The target was the cDENN domain of human DENN domain-containing protein 10: QFGMETVILHTALMLKKRIVVYHPKIEAVQEFTRTLPALVWHRQDWTILHSYVHLNADELEALQMCTGYVAGFVDLEVSNRPDLYDVFVNLAESEITIAPLAKEAMAMGKLHKEMGQLIVQSAEDPEKSESHVIQ

The starting design was a 64-residue minibinder: NDIRRLLRRLIRVARAGIRFAERYRRRGGFSDEERREIEQFLEFYQELLRNYQELEDRLFRRDD

A model of the two together, with the target as the first chain:
């Protein structure tokens, strides 16, 4: 459904799954990728954050030893490797994709799924600009 | 622009997550474990929103 993939990205962050981020420009992928680990309250393990990774055997071997990470790539060919991610974020196309086998591994409790569906429905409704929330 | 569009969508989802977690917290009638889950969702979405807004500011820089 529309917007559900964004809830899934947030679920992947919460569950500390493997997230691959792509953009052809290195600066964009590095900035976005550096921000996501702060969202998972991690503090401790550098193996979670890989702000820029080349698509070659040596760098991929390090990722394949991890069960969760946020890894940035500038080569779109990484999208053809669903063995490397549970969730794929294509910044160039504003798209978020779930690896086929990851849907079951990212199953959440009934309460989380219920809230996710409501969040998607609410986010699709036009919401007027908030007059005083932040700005 | 595609990054900004995605980021605005992520912010919208985070705001909705906060709203619904707050509604669930107010509703009552949940077990202790369910209440803890609701608090974790609320804290998670609040942190997400803060970080997405900081990223938006860094990438698209506003005049002060």
């Amino acid at each position: 459904q529309f917007g559900m993939e964004t809830v899934i990205l947030h679920t992947a962050l919460m569950l500390k799954k493997r997230i691959v981020v792509y953009h052809p420009k290195i600066e964009a992928v590095q900035e976005f990728t550096r921000t996501l680990p702060a969202l998972v309250w991690h503090r401790q393990d550098w193996t979670i954050l890989h702000s820029y990774v080349h698509l070659n055997a040596d760098e991929l071997e390090a990722l394949q030893m991890c069960t969760g990470y946020v890894a940035g790539f500038v080569d779109l060919e990484v999208s053809n490797r669903p063995d490397l991610y549970d969730v794929f974020v294509n910044l160039a196309e504003s798209e978020i994709t779930i690896a086929p086998l990851a849907k079951e591994a990212m199953a959440m409790g009934k309460l989380h799924k219920e809230m996710g569906q409501l969040i998607v429905q609410s986010a699709e409704d036009p919401e007027k600009s908030e007059s005083h929330v932040i700005q | 622009n595609d990054i900004r569009r995605l980021l605005r969508r992520l912010i919208r989802v985070a705001r909705a997550g906060i709203r619904f977690a707050e509604r669930y917290r107010r509703r009552g009638g949940f077990s202790d474990e369910e209440r803890r889950e609701i608090e974790q969702f609320l804290e998670f979405y609040q942190e997400l929103l803060r970080n997405y807004q900081e990223l938006e500011d860094r990438l698209f820089r506003r005049d002060d």

The site was mostly helical. It took in target T6, H10 and M14, the stretch from A28 to L39, a largely hydrophobic patch around L111 and M115, and a loop and strand from L91 to I96. All structures and outcomes here were computed, and none was tested experimentally.

The first candidate was D2→G/F41→Y, one substitution in each binder helix. The starting design could not be placed reliably on the target, so neither old residue had assignable contacts. Predicted binding was improved, and this became the current lead. G2 made a backbone hydrogen bond to target S94, while Y41 lay against target M14, H112 and M115 and hydrogen-bonded to H112. Either substitution, or both, may have settled the binder.

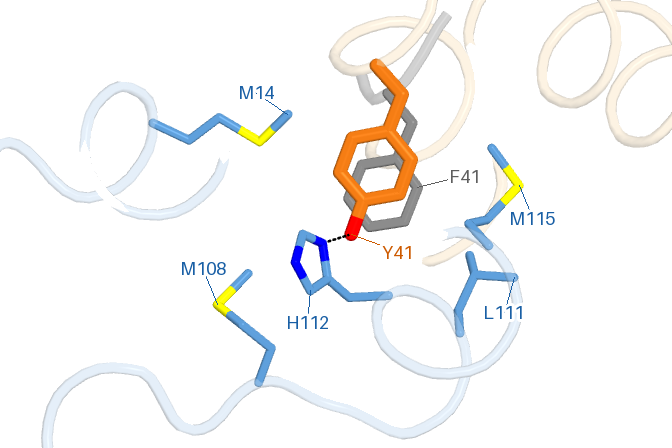
F41→Y near target M14, H112 and M115, with the old side chain gray, the new one orange and target residues blue. Each close-up shows one of several predicted models, with close polar atoms joined by dashes; the text goes by what most predictions agree on, which may be fewer bonds.

Next came R58→H, at a helix 2 arginine that formed a salt bridge with target E31. It was predicted to be deleterious. The binder no longer docked convincingly, perhaps because histidine, shorter and mostly uncharged, could not replace that ion pair.

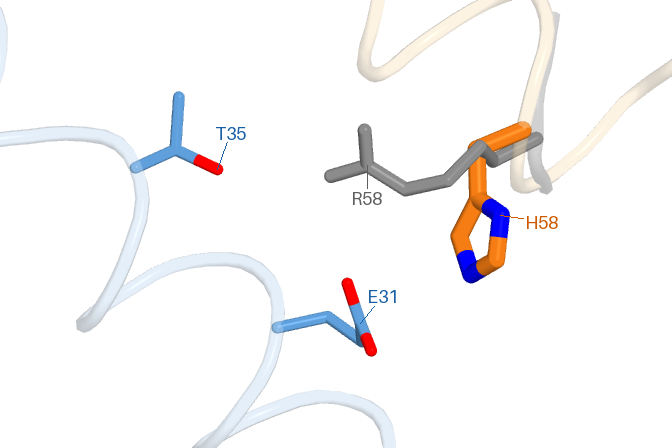
R58→H beside target E31 and T35.

E47→A trimmed a helix 2 glutamate that rested on target L39. Predicted binding was unchanged, and the substitution was not kept. Alanine touched target W41 instead, so the charge seemed dispensable here.

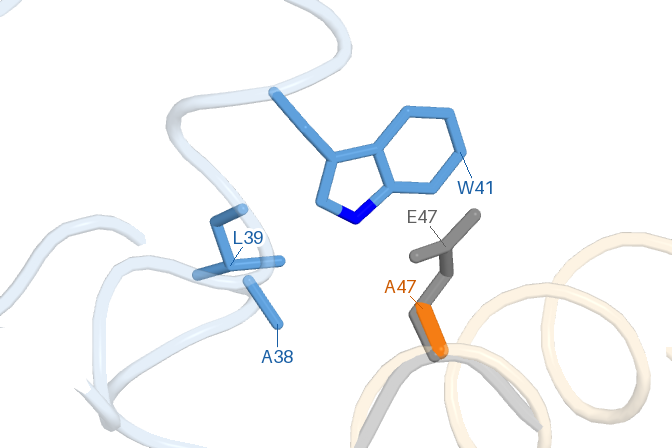
E47→A with target A38, L39 and W41.

Y24→R/N51→A/Y52→E involved both helices. In helix 1, Y24 had covered target L111, M115 and L118. In helix 2, N51 had touched target T35 and L39, hydrogen-bonding to the T35 backbone, and Y52 had hydrogen-bonded to target H10. This candidate was probably a poorer predicted binder and was set aside. R24 paired with target E114, A51 met target L36 and L39, and E52 kept the bond to H10 while touching L36. These contacts did not single out a cause.

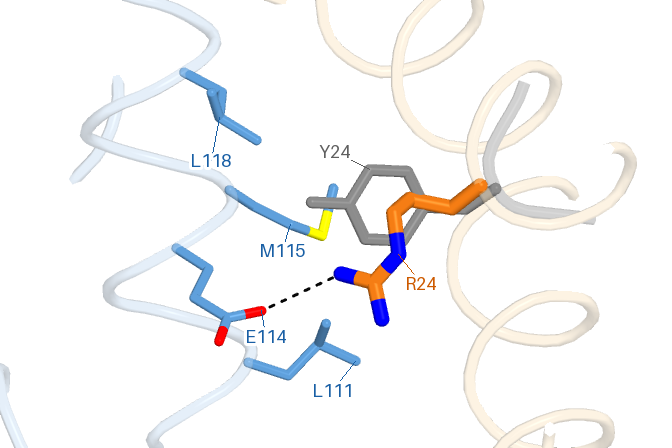
Y24→R among target L111, E114, M115 and L118.

Q40→F/N51→A combined the same alanine with a change at helix 2's Q40, which had no lasting target contact. The pair was predicted to be neutral, and the current lead stayed. F40 only grazed target M14, and A51 touched target L39. The hydrogen bonds from binder N51 and Y41 both disappeared, suggesting that neither was essential.

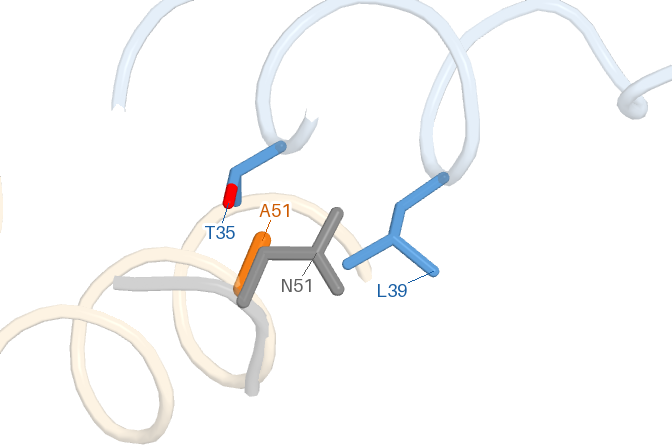
N51→A next to target T35 and L39.

In R19→L/F44→I, the helix 1 arginine had formed a salt bridge with target E130, and the helix 2 phenylalanine had sat among target H10, L13, M14 and V40. The result was a large predicted loss, with no dependable placement. Isoleucine plausibly could not fill the ring's space, although removing the arginine may also have mattered.

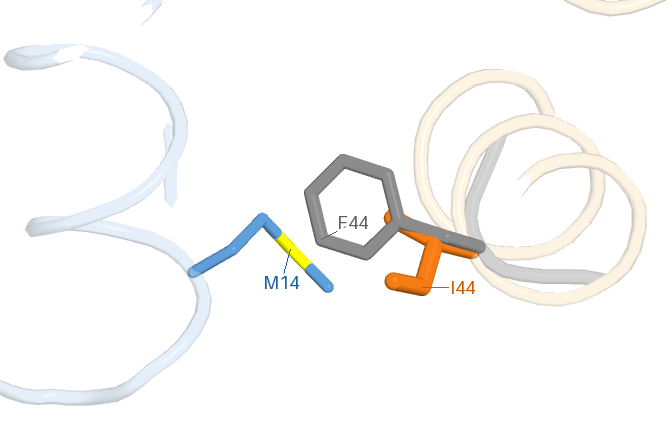
F44→I near target M14, with the old binder superimposed on the new pose.

Then came A16→M/A21→F/Q40→F. In helix 1, A16 had touched target I119 and A21 had just brushed target M115, while Q40 still lacked a steady partner. Predicted binding was greatly improved, and all three were carried forward. The binder shifted, with M16 on target I119, F21 on target L111 and M115, and F40 on target M14 and V40. Larger nonpolar side chains likely covered these hydrophobic surfaces more fully, though no single substitution could take the credit.

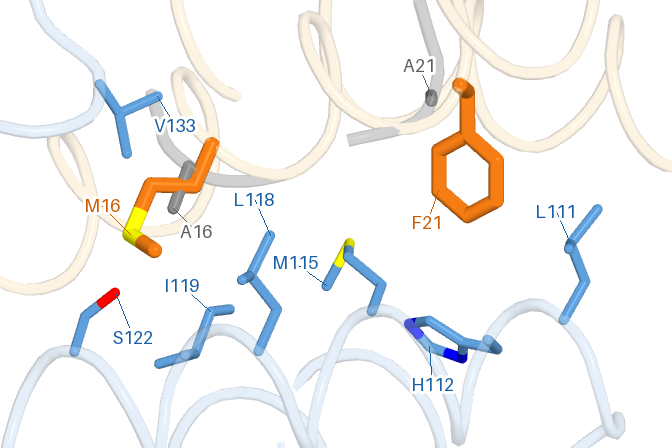
A16→M/A21→F with target L111, M115, I119 and their neighbours.

R9→F replaced a helix 1 arginine that now had a salt bridge to target E5 and a hydrogen bond to the target S94 backbone. It was predicted to be harmful. The ring reached target F2, G3, T6 and S129, but binder I3 lost target H23 and A28. The new packing apparently did not repay the lost polar links and disturbed contacts.

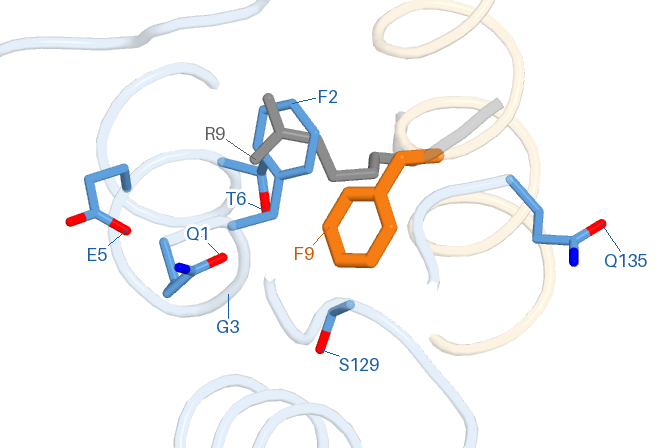
R9→F near target F2, E5, T6 and S129.

Y24→A/E43→R/N51→A changed residues that lay on target L111, on L39 and lightly on T35, respectively. Predicted binding was reduced. Neither A24 nor helix 2's R43 held a target contact, and A51 only skimmed T35. Since N51→A had been tolerated in an earlier pair, lost packing at the other two positions seemed the likelier cause.

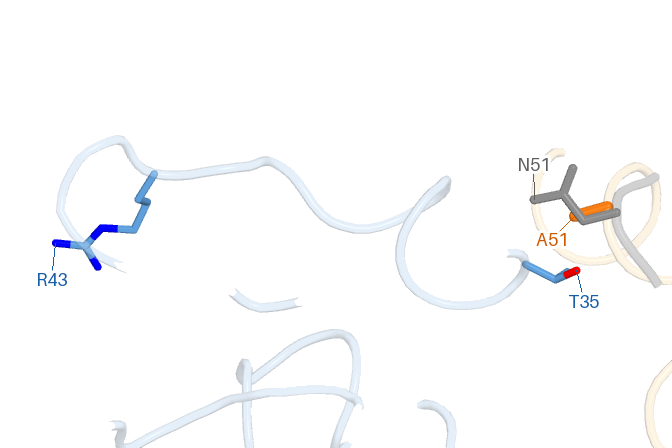
N51→A with target T35 and R43.

G28→P/Y41→M/Y52→E altered a loop glycine with no regular target partner, the tyrosine on target M14 and H112, and the tyrosine bonded to target H10. This candidate was a much poorer predicted binder. Yet P28 remained free of the target, and M41 and E52 kept their predecessors' partners, so those contacts explained little. Losing two aromatic rings or stiffening the loop might have contributed.

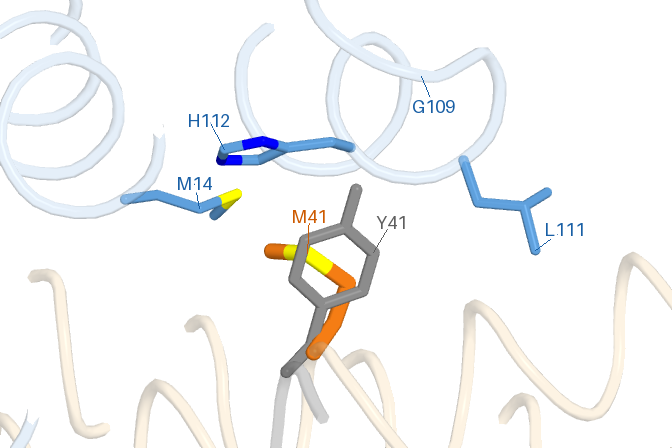
Y41→M beside target M14, L111 and H112.

With G2→Q/L10→F/Y41→L, the old contacts were the glycine's backbone bond to target S94, the helix 1 leucine's packing against target T6 and F32, and the tyrosine's against target M14 and H112. The combination was predicted to be strongly deleterious. Each new residue kept those partners, and Q2 and F10 added more, but binder I3 lost its backbone bond to target L91. Extra bulk may have displaced the start of helix 1, or the missing ring at position 41 may have been costly.

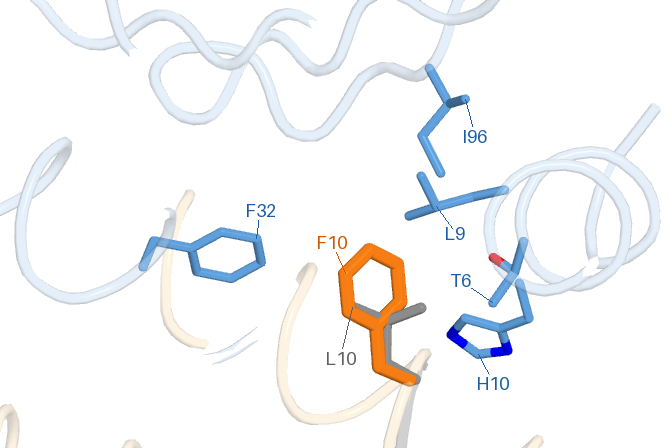
L10→F among target T6, L9, F32 and I96.

Y52→Q changed only the tyrosine that hydrogen-bonded to target H10. Predicted binding was sharply reduced, and no reliable complex emerged. Glutamate here had kept the hydrogen bond in two unsuccessful combinations, so the ring's shape and reach probably mattered beyond the bond alone.

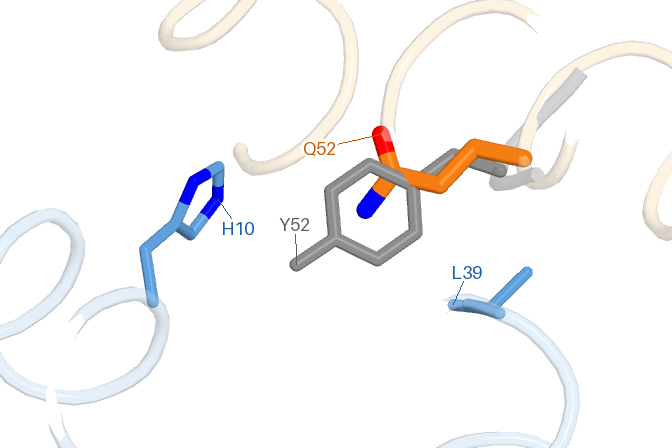
Y52→Q near target H10 and L39, with the old binder superimposed on the new pose.

I3→M/G17→A/Y24→R lay entirely in helix 1. I3 had touched target H23, A28 and L91, G17 had scarcely reached target M115, and Y24 had rested on target L111. There was a slight predicted gain, making this the current lead. M3 kept the backbone bond to L91 and reached target F32, A17 settled against M115, and R24 formed a salt bridge with target E114. Any of these could have helped, as could alanine's greater preference for helices.

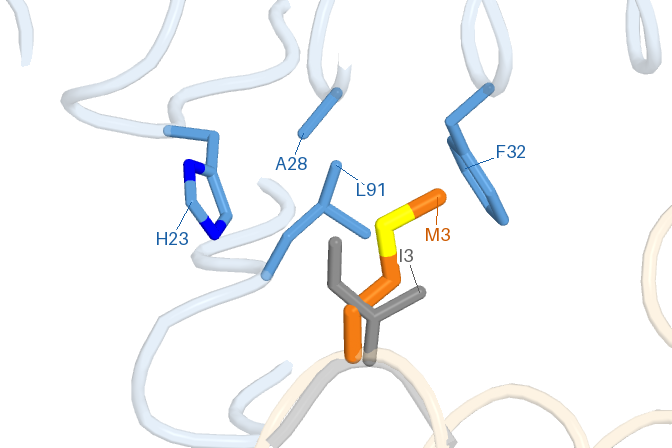
I3→M with target H23, A28, F32 and L91.

V13→T put a hydroxyl in place of a methyl group on a helix 1 valine that touched target I119. It was predicted to be slightly helpful and was kept. T13 lay against target T6 and H10 and hydrogen-bonded to T6. Threonine probably suited these polar neighbours while preserving valine's branched shape.

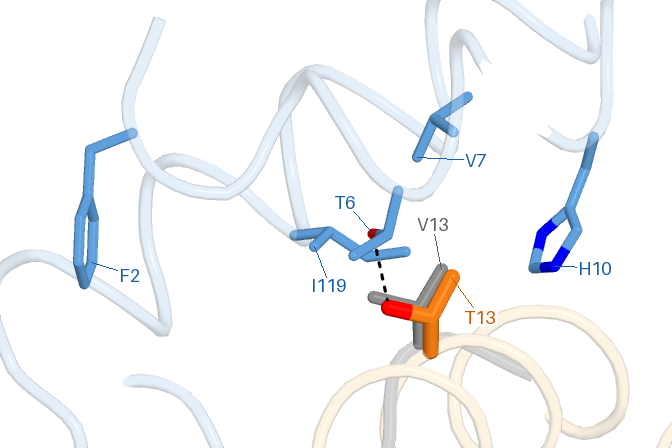
V13→T near target T6, H10 and I119.

That candidate was the best overall, and a far better predicted binder than the start. It carried D2→G/I3→M/V13→T/A16→M/G17→A/A21→F/Y24→R/Q40→F/F41→Y.

Its sequence was: NGMRRLLRRLIRTARMAIRFFERRRRRGGFSDEERREIEFYLEFYQELLRNYQELEDRLFRRDD

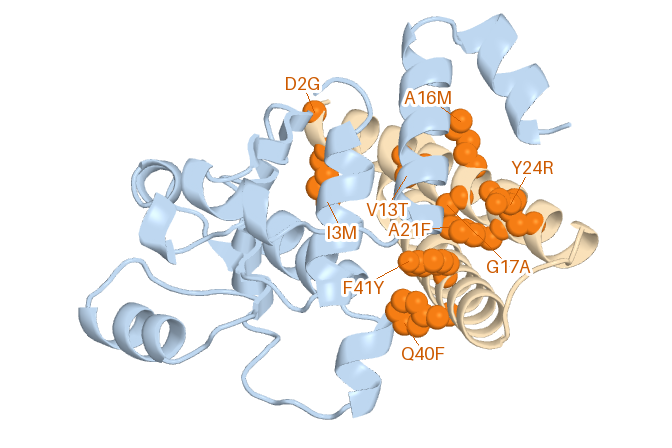
The final complex, with the target pale blue, the binder pale orange and side chains that differ from the start as orange spheres.

Taken together, the predictions favored broad hydrophobic coverage with a few well-placed polar groups. On binder helix 1, that meant M16, A17, F20 and F21 over target L111 to I119, and M3 and L10 against target F32, with a backbone bond from position 3 to target L91. On helix 2, it meant aromatic rings at 40, 41, 44 and 45 around target H10, M14 and H112. Much of this rested on grouped substitutions or modelled contacts alone, as did the pairing of binder R24 with target E114.

Single substitutions gave the clearest preferences: tyrosine at binder position 52 for target H10, arginine at 58 for target E31, arginine at 9 near target S94 and, modestly, threonine at 13 for target T6. Binder positions 47 and 51 appeared to tolerate alanine. The predictions argued against the replacements tried for binder R9, Y52 and R58, and against combinations that removed the rings at 41 or 44. They also gave no reward for extra contacts when the start of helix 1 lost its backbone bond to target L91.